# Editing a helical minibinder against a DUF4911 protein

The target was a bacterial DUF4911 domain-containing protein, possibly just one domain of the full chain. Its site was a mostly helical surface, with aromatic and aliphatic side chains set among serines and glutamates.

Target sequence: MDSPLSKRYYRLSRASIGYLRFILESYDGLLFARTLDSVGALVEIAYPPSRAVDAEALLTALSAEIPLLEVPPPPAEDYRPL

Starting minibinder, 82 residues: SDKKLEKFFNKVIKELDKEIKKVKSAKDALKVKKKLRKYLFMWEKYRDYMSEKVYNYLKKKFKKVVPKLHSLLIKYLALENQ

The predicted pose of the binder on its target:
Amino acid sequence: MDSPLSKRYYRLSRASIGYLRFILESYDGLLFARTLDSVGALVEIAYPPSRAVDAEALLTALSAEIPLLEVPPPPAEDYRPL
Amino acid sequence: SDKKLEKFFNKVIKELDKEIKKVKSAKDALKVKKKLRKYLFMWEKYRDYMSEKVYNYLKKKFKKVVPKLHSLLIKYLALENQ
């Protein structure tokens, strides 16, 4: 059984979702993003705990250039978990 | 045209690579990141004017630039917070 992924939740602008996804996809399987609410631009970002230092450093760097508002995990009834 | 857009974005990517080599601070890295974001937006705006071959070729080249620049931003953010 694989270890569960670490998950963090962000709200951002709808205009930044494409940029965010492009940046994350440039890192060959380091982070995985799915949009939970396209209207409110709520994004789930998942990464292996073994890569947390690298993944979280990338998210910190992204926060320095685009508004990323970290939010608590949304209620499970509002989306299907991975 | 397809050929003109390929030439233009190849030149953009080469210039970004040159600017990356000159990065000596988080501020420098953020300036180059802002330029990258601008050209990524422009490149997507012109998607319908490119063949699939040219679009995917440029996509691959832009994706190689991203980790180089983010690793510098991460490095300098960490150094400047010591």

All structures and effects on binding described here were computed, and none was measured at the bench.

At the start, the binder's second helix lay against target Ser16, Tyr19, Phe22, Ala64 and Glu65. Its third helix ran from target Phe22 and Ser26 across to Ala57 and Ala61. Each mutant was made from the best binder so far, the parent, and compared with it.

## 1. Leu73→Lys

Leu73→Lys was strongly disfavored by the calculation. The leucine, on the third helix, had rested on target Ala61, whereas the mutant could not be placed reliably. A charged amine probably suited that nonpolar contact poorly.

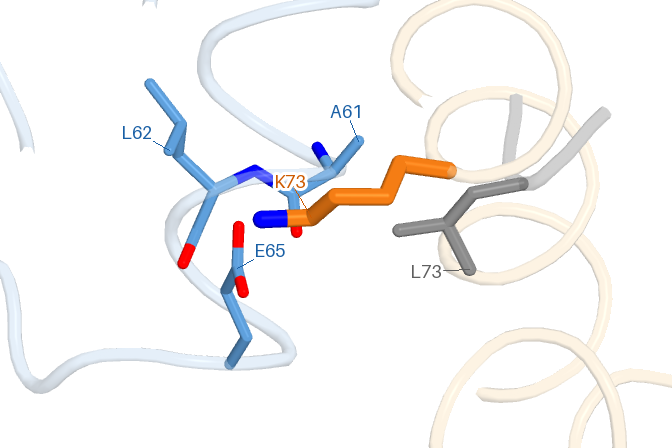
Leu73→Lys, overlaid on the parent's pose near target Ala61, Leu62 and Glu65, with the old side chain gray, the new one orange and target residues blue. Dashes in these pictures mark polar contacts in a single prediction; a bond that most other predictions lack is treated as absent in the text.

## 2. Lys33→Tyr

The Lys33→Tyr mutant was predicted to bind far more weakly. From the second helix, the lysine had hydrogen-bonded to target Tyr19 and formed a salt bridge with target Glu65. No dependable pose emerged with tyrosine, whose rigid ring may have been hard to fit there.

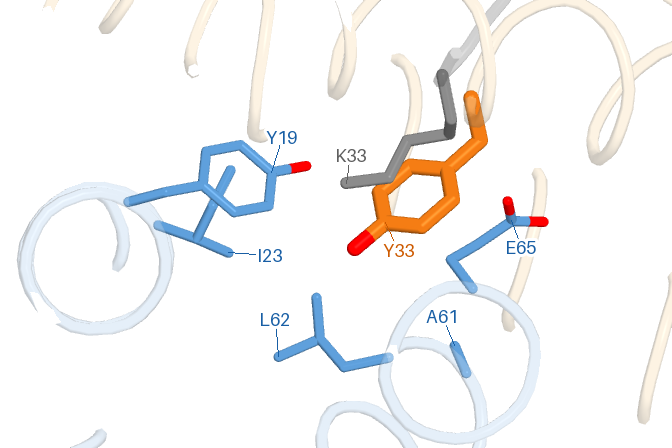
Lys33→Tyr among target Tyr19, Ile23, Leu62 and Glu65.

## 3. Arg37→Glu

Arg37→Glu was favored by the calculation and gave a new parent. Like the arginine, this second-helix glutamate hydrogen-bonded to target Ser16 and touched Tyr19, but it also nestled against the serine. The pose shifted: binder Leu36 and Lys33 settled against target Tyr19, Lys33 traded its salt bridge for a hydrogen bond to the backbone of target Glu65, and binder Leu30 left target Ala64 and Glu65. The shorter, acidic side chain may have let the helix seat better.

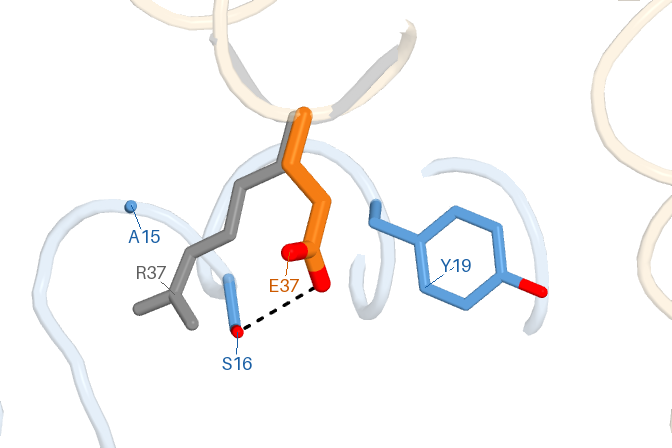
Arg37→Glu near target Ala15, Ser16 and Tyr19, with the old binder overlaid on the new pose.

## 4. Trp43→Phe

With Trp43→Phe, predicted binding was much weaker. Either ring reached target Phe22 from the second helix. Elsewhere, binder Val66 gained target Ile23, while binder Leu77 lost target Ala64 and Glu65. The broader indole may have covered Phe22 better, but the contacts did not explain so large a drop.

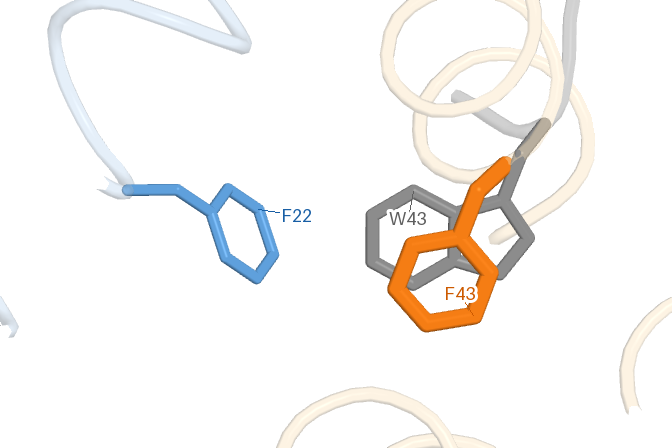
Trp43→Phe beside target Phe22.

## 5. Leu36→Trp

The calculation heavily disfavored Leu36→Trp. This second-helix leucine had leaned on target Tyr19, and the mutant had no convincing placement. There was probably too little room for an indole.

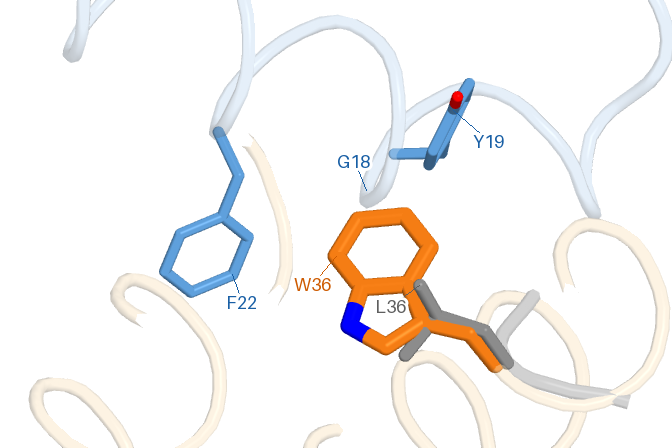
Leu36→Trp, overlaid on the parent's pose near target Gly18, Tyr19 and Phe22.

## 6. Phe62→Tyr and Leu69→His

Together, Phe62→Tyr and Leu69→His were predicted to weaken binding greatly. On the third helix, Tyr62 still met target Phe22, and His69 pressed against target Tyr19, which the leucine had only grazed. However, binder Val66, His70 and Leu77 lost contact with target Tyr19, Tyr27 and Ala64, respectively. Added polarity in a greasy interface may have been costly, though neither edit was tested alone.

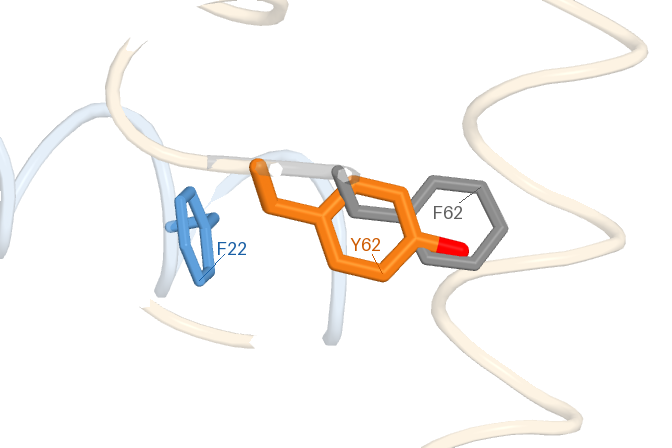
Phe62→Tyr beside target Phe22.

## 7. His70→Leu

His70→Leu was sharply disfavored by the calculation. From the third helix, the histidine had touched target Ile23 and Tyr27 and hydrogen-bonded to Tyr27 and Glu65. Leucine could make neither bond, which may be why the mutant's pose was uncertain.

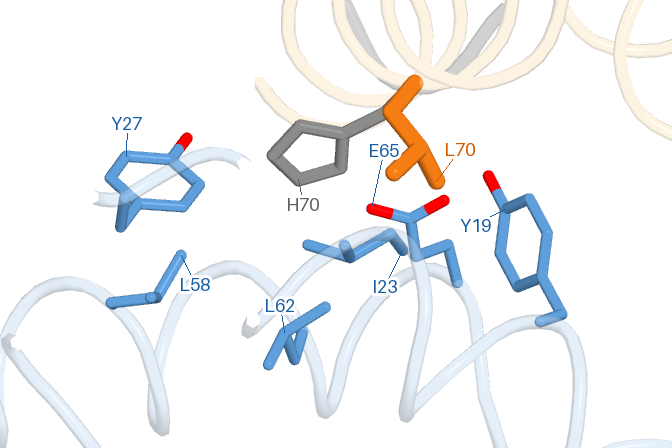
His70→Leu, overlaid on the parent's pose among target Ile23, Tyr27, Leu58 and Glu65.

## 8. Glu37→Lys

The Glu37→Lys mutant was predicted to bind more weakly. Lysine stayed against target Tyr19 but lost Ser16, and binder Leu30, Lys33 and Leu36 reverted toward their starting contacts. Both long, basic residues had now fared worse than glutamate, suggesting that length or charge mattered here.

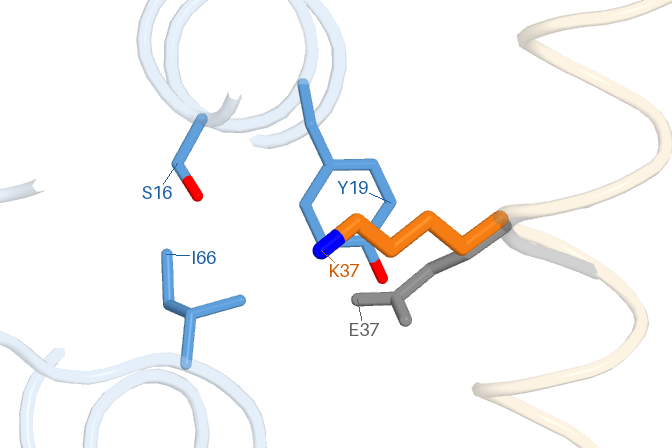
Glu37→Lys near target Ser16, Tyr19 and Ile66, with the old binder overlaid on the new pose.

## 9. Lys33→Tyr and Glu37→Asn

Combining Lys33→Tyr with Glu37→Asn was strongly disfavored by the calculation. The parent's residues had hydrogen-bonded to the target's Glu65 backbone and Ser16, respectively, and the mutant gave no trustworthy complex. Tyr33 had been damaging alone in the starting design, so it may have sufficed here, leaving asparagine's effect unknown.

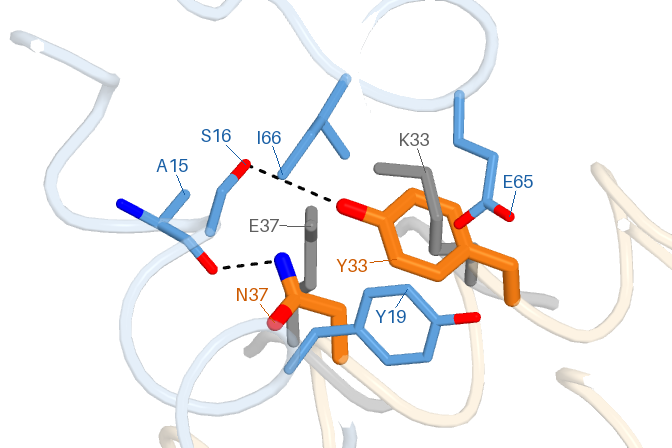
Lys33→Tyr and Glu37→Asn near target Ser16, Tyr19 and Glu65.

## 10. Leu40→His and Phe62→Tyr

The mutant carrying Leu40→His and Phe62→Tyr was predicted to bind much more weakly. Both original residues had touched target Phe22, and Leu40, on the binder's second helix, also met target Tyr19. No reliable pose remained. Polar groups may have suited this aromatic patch badly, but the two effects could not be separated.

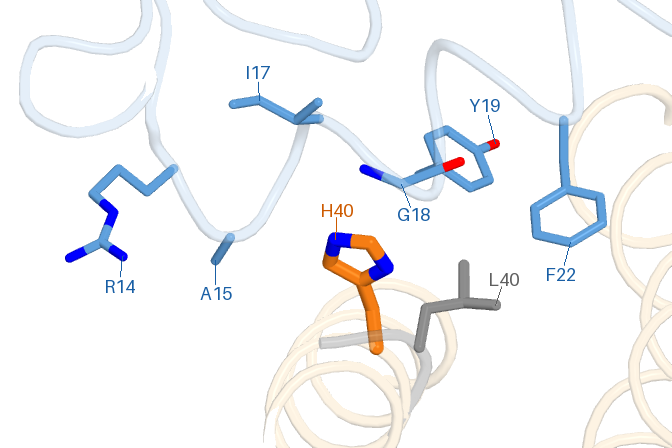
Leu40→His, overlaid on the parent's pose near target Gly18, Tyr19 and Phe22.

## 11. Met50→Leu and Pro67→Val

The mutant carrying Met50→Leu and Pro67→Val was predicted to bind more tightly, and both edits were kept. Position 50, in a binder loop, had no lasting target contact before or after. Val67 only brushed target Ser26, where the proline had sat, while binder Val66 gained target Ile23 and binder Leu77 lost target Glu65. Removing a proline may have regularized the third helix, although neither edit could be credited alone.

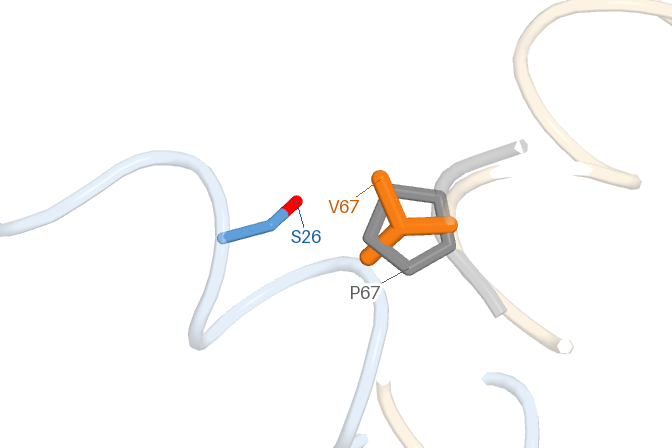
Pro67→Val beside target Ser26.

## 12. Leu36→Phe and Leu73→Ile

Leu36→Phe with Leu73→Ile was heavily disfavored by the calculation. The leucines had contacted target Tyr19 and Glu65, respectively, and the mutant could not be positioned with confidence. An aromatic ring at 36 may again have been too bulky, or the β-branched isoleucine may have fitted poorly.

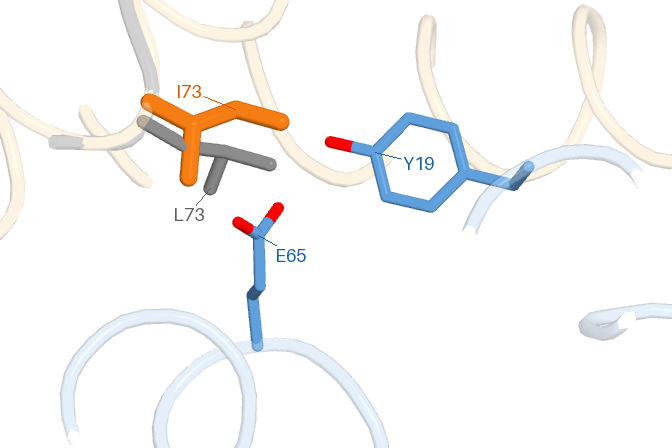
Leu73→Ile near target Tyr19 and Glu65.

## 13. Ser71→Asp

Ser71→Asp left predicted binding about the same, and the parent was retained. Neither residue at this third-helix position consistently touched the target, which probably explained why the charge was tolerated.

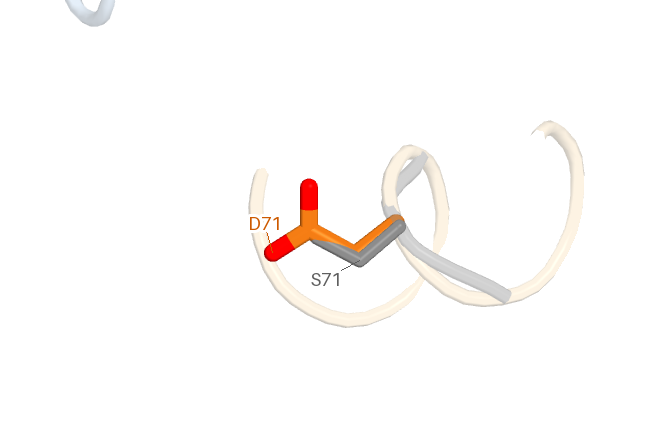
Ser71→Asp, with no target residue close enough to draw.

## 14. Val67→Leu

Val67→Leu was roughly neutral in the calculation and was not kept. The longer leucine made fuller contact with target Ser26, but covering that small polar residue apparently added little.

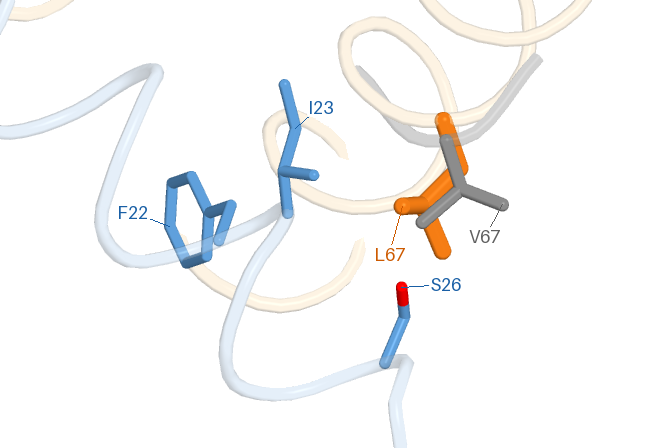
Val67→Leu near target Phe22, Ile23 and Ser26.

## 15. Lys33→Leu

The calculation favored Lys33→Leu, and this mutant became the parent. The lysine had touched target Tyr19 and hydrogen-bonded to the Glu65 backbone, whereas leucine simply lay against Glu65. Binder Lys63, Val66 and Val67 all closed onto target Ser26, while binder Leu36 left target Tyr19 and binder Glu37 lost target Ser16 entirely. A compact aliphatic residue seemed to fit where tyrosine had not, and closer seating of the third helix may have outweighed the lost hydrogen bonds.

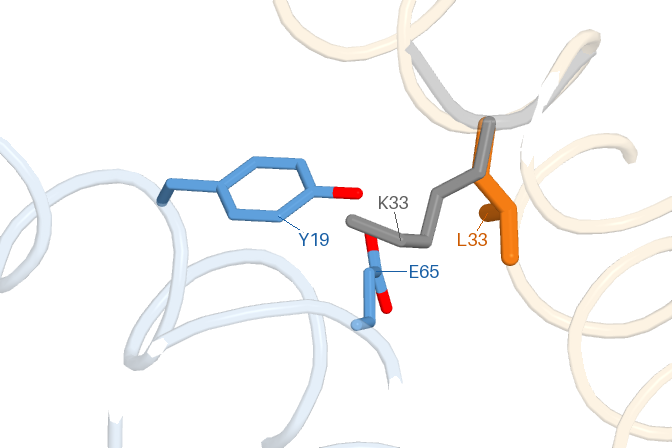
Lys33→Leu near target Tyr19 and Glu65, with the old binder overlaid on the new pose.

## 16. Leu40→Val

Leu40→Val made little difference to predicted binding, so leucine stayed. Valine still reached target Tyr19 and Phe22, suggesting that a smaller nonpolar side chain was enough.

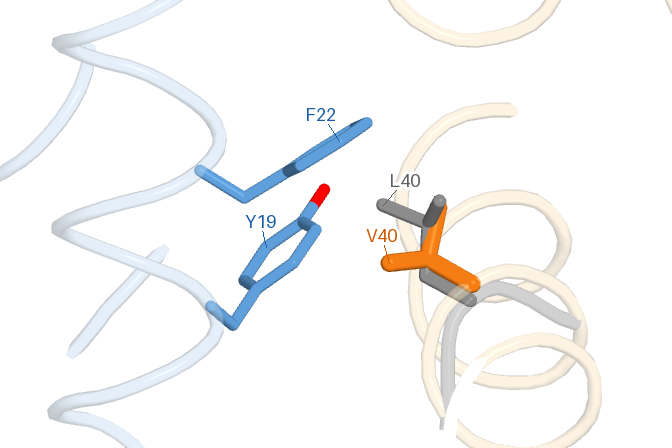
Leu40→Val beside target Tyr19 and Phe22.

## What the predictions favored

The best design was mutant 15, carrying Lys33→Leu, Arg37→Glu, Met50→Leu and Pro67→Val. The calculation strongly favored it over the start and modelled its interface with confidence.

Final sequence: SDKKLEKFFNKVIKELDKEIKKVKSAKDALKVLKKLEKYLFMWEKYRDYLSEKVYNYLKKKFKKVVVKLHSLLIKYLALENQ

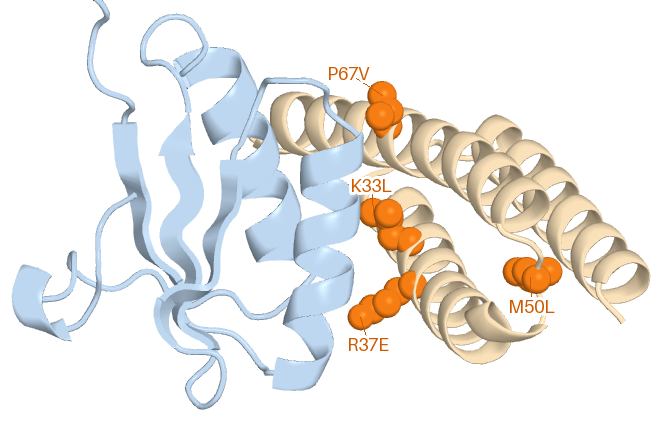
The final complex, with the target pale blue, the binder pale orange and side chains that differ from the start as orange spheres.

The predictions favored a largely nonpolar face built from two helices. Binder Leu40, Trp43, Phe62 and Val66 gathered around target Phe22, joined by binder Lys59 and Lys63. Binder Leu73, Ile74 and Leu77 covered the patch formed by target Ala57, Leu58, Ala61 and Ala64, and binder Leu30 and Leu33 lay against target Glu65. Within this face, binder His70 supplied a hydrogen bond to that glutamate.

Among the residues tried on the binder, the calculation preferred leucine at 33, glutamate over arginine or lysine at 37, tryptophan at 43 and histidine at 70. Leucine and valine served about equally at 40 and at 67, and position 71 tolerated a negative charge. The predictions argued against aromatic rings at 33 or 36, lysine at 73 and, on the weaker evidence of paired edits, added polarity beside target Tyr19 and Phe22.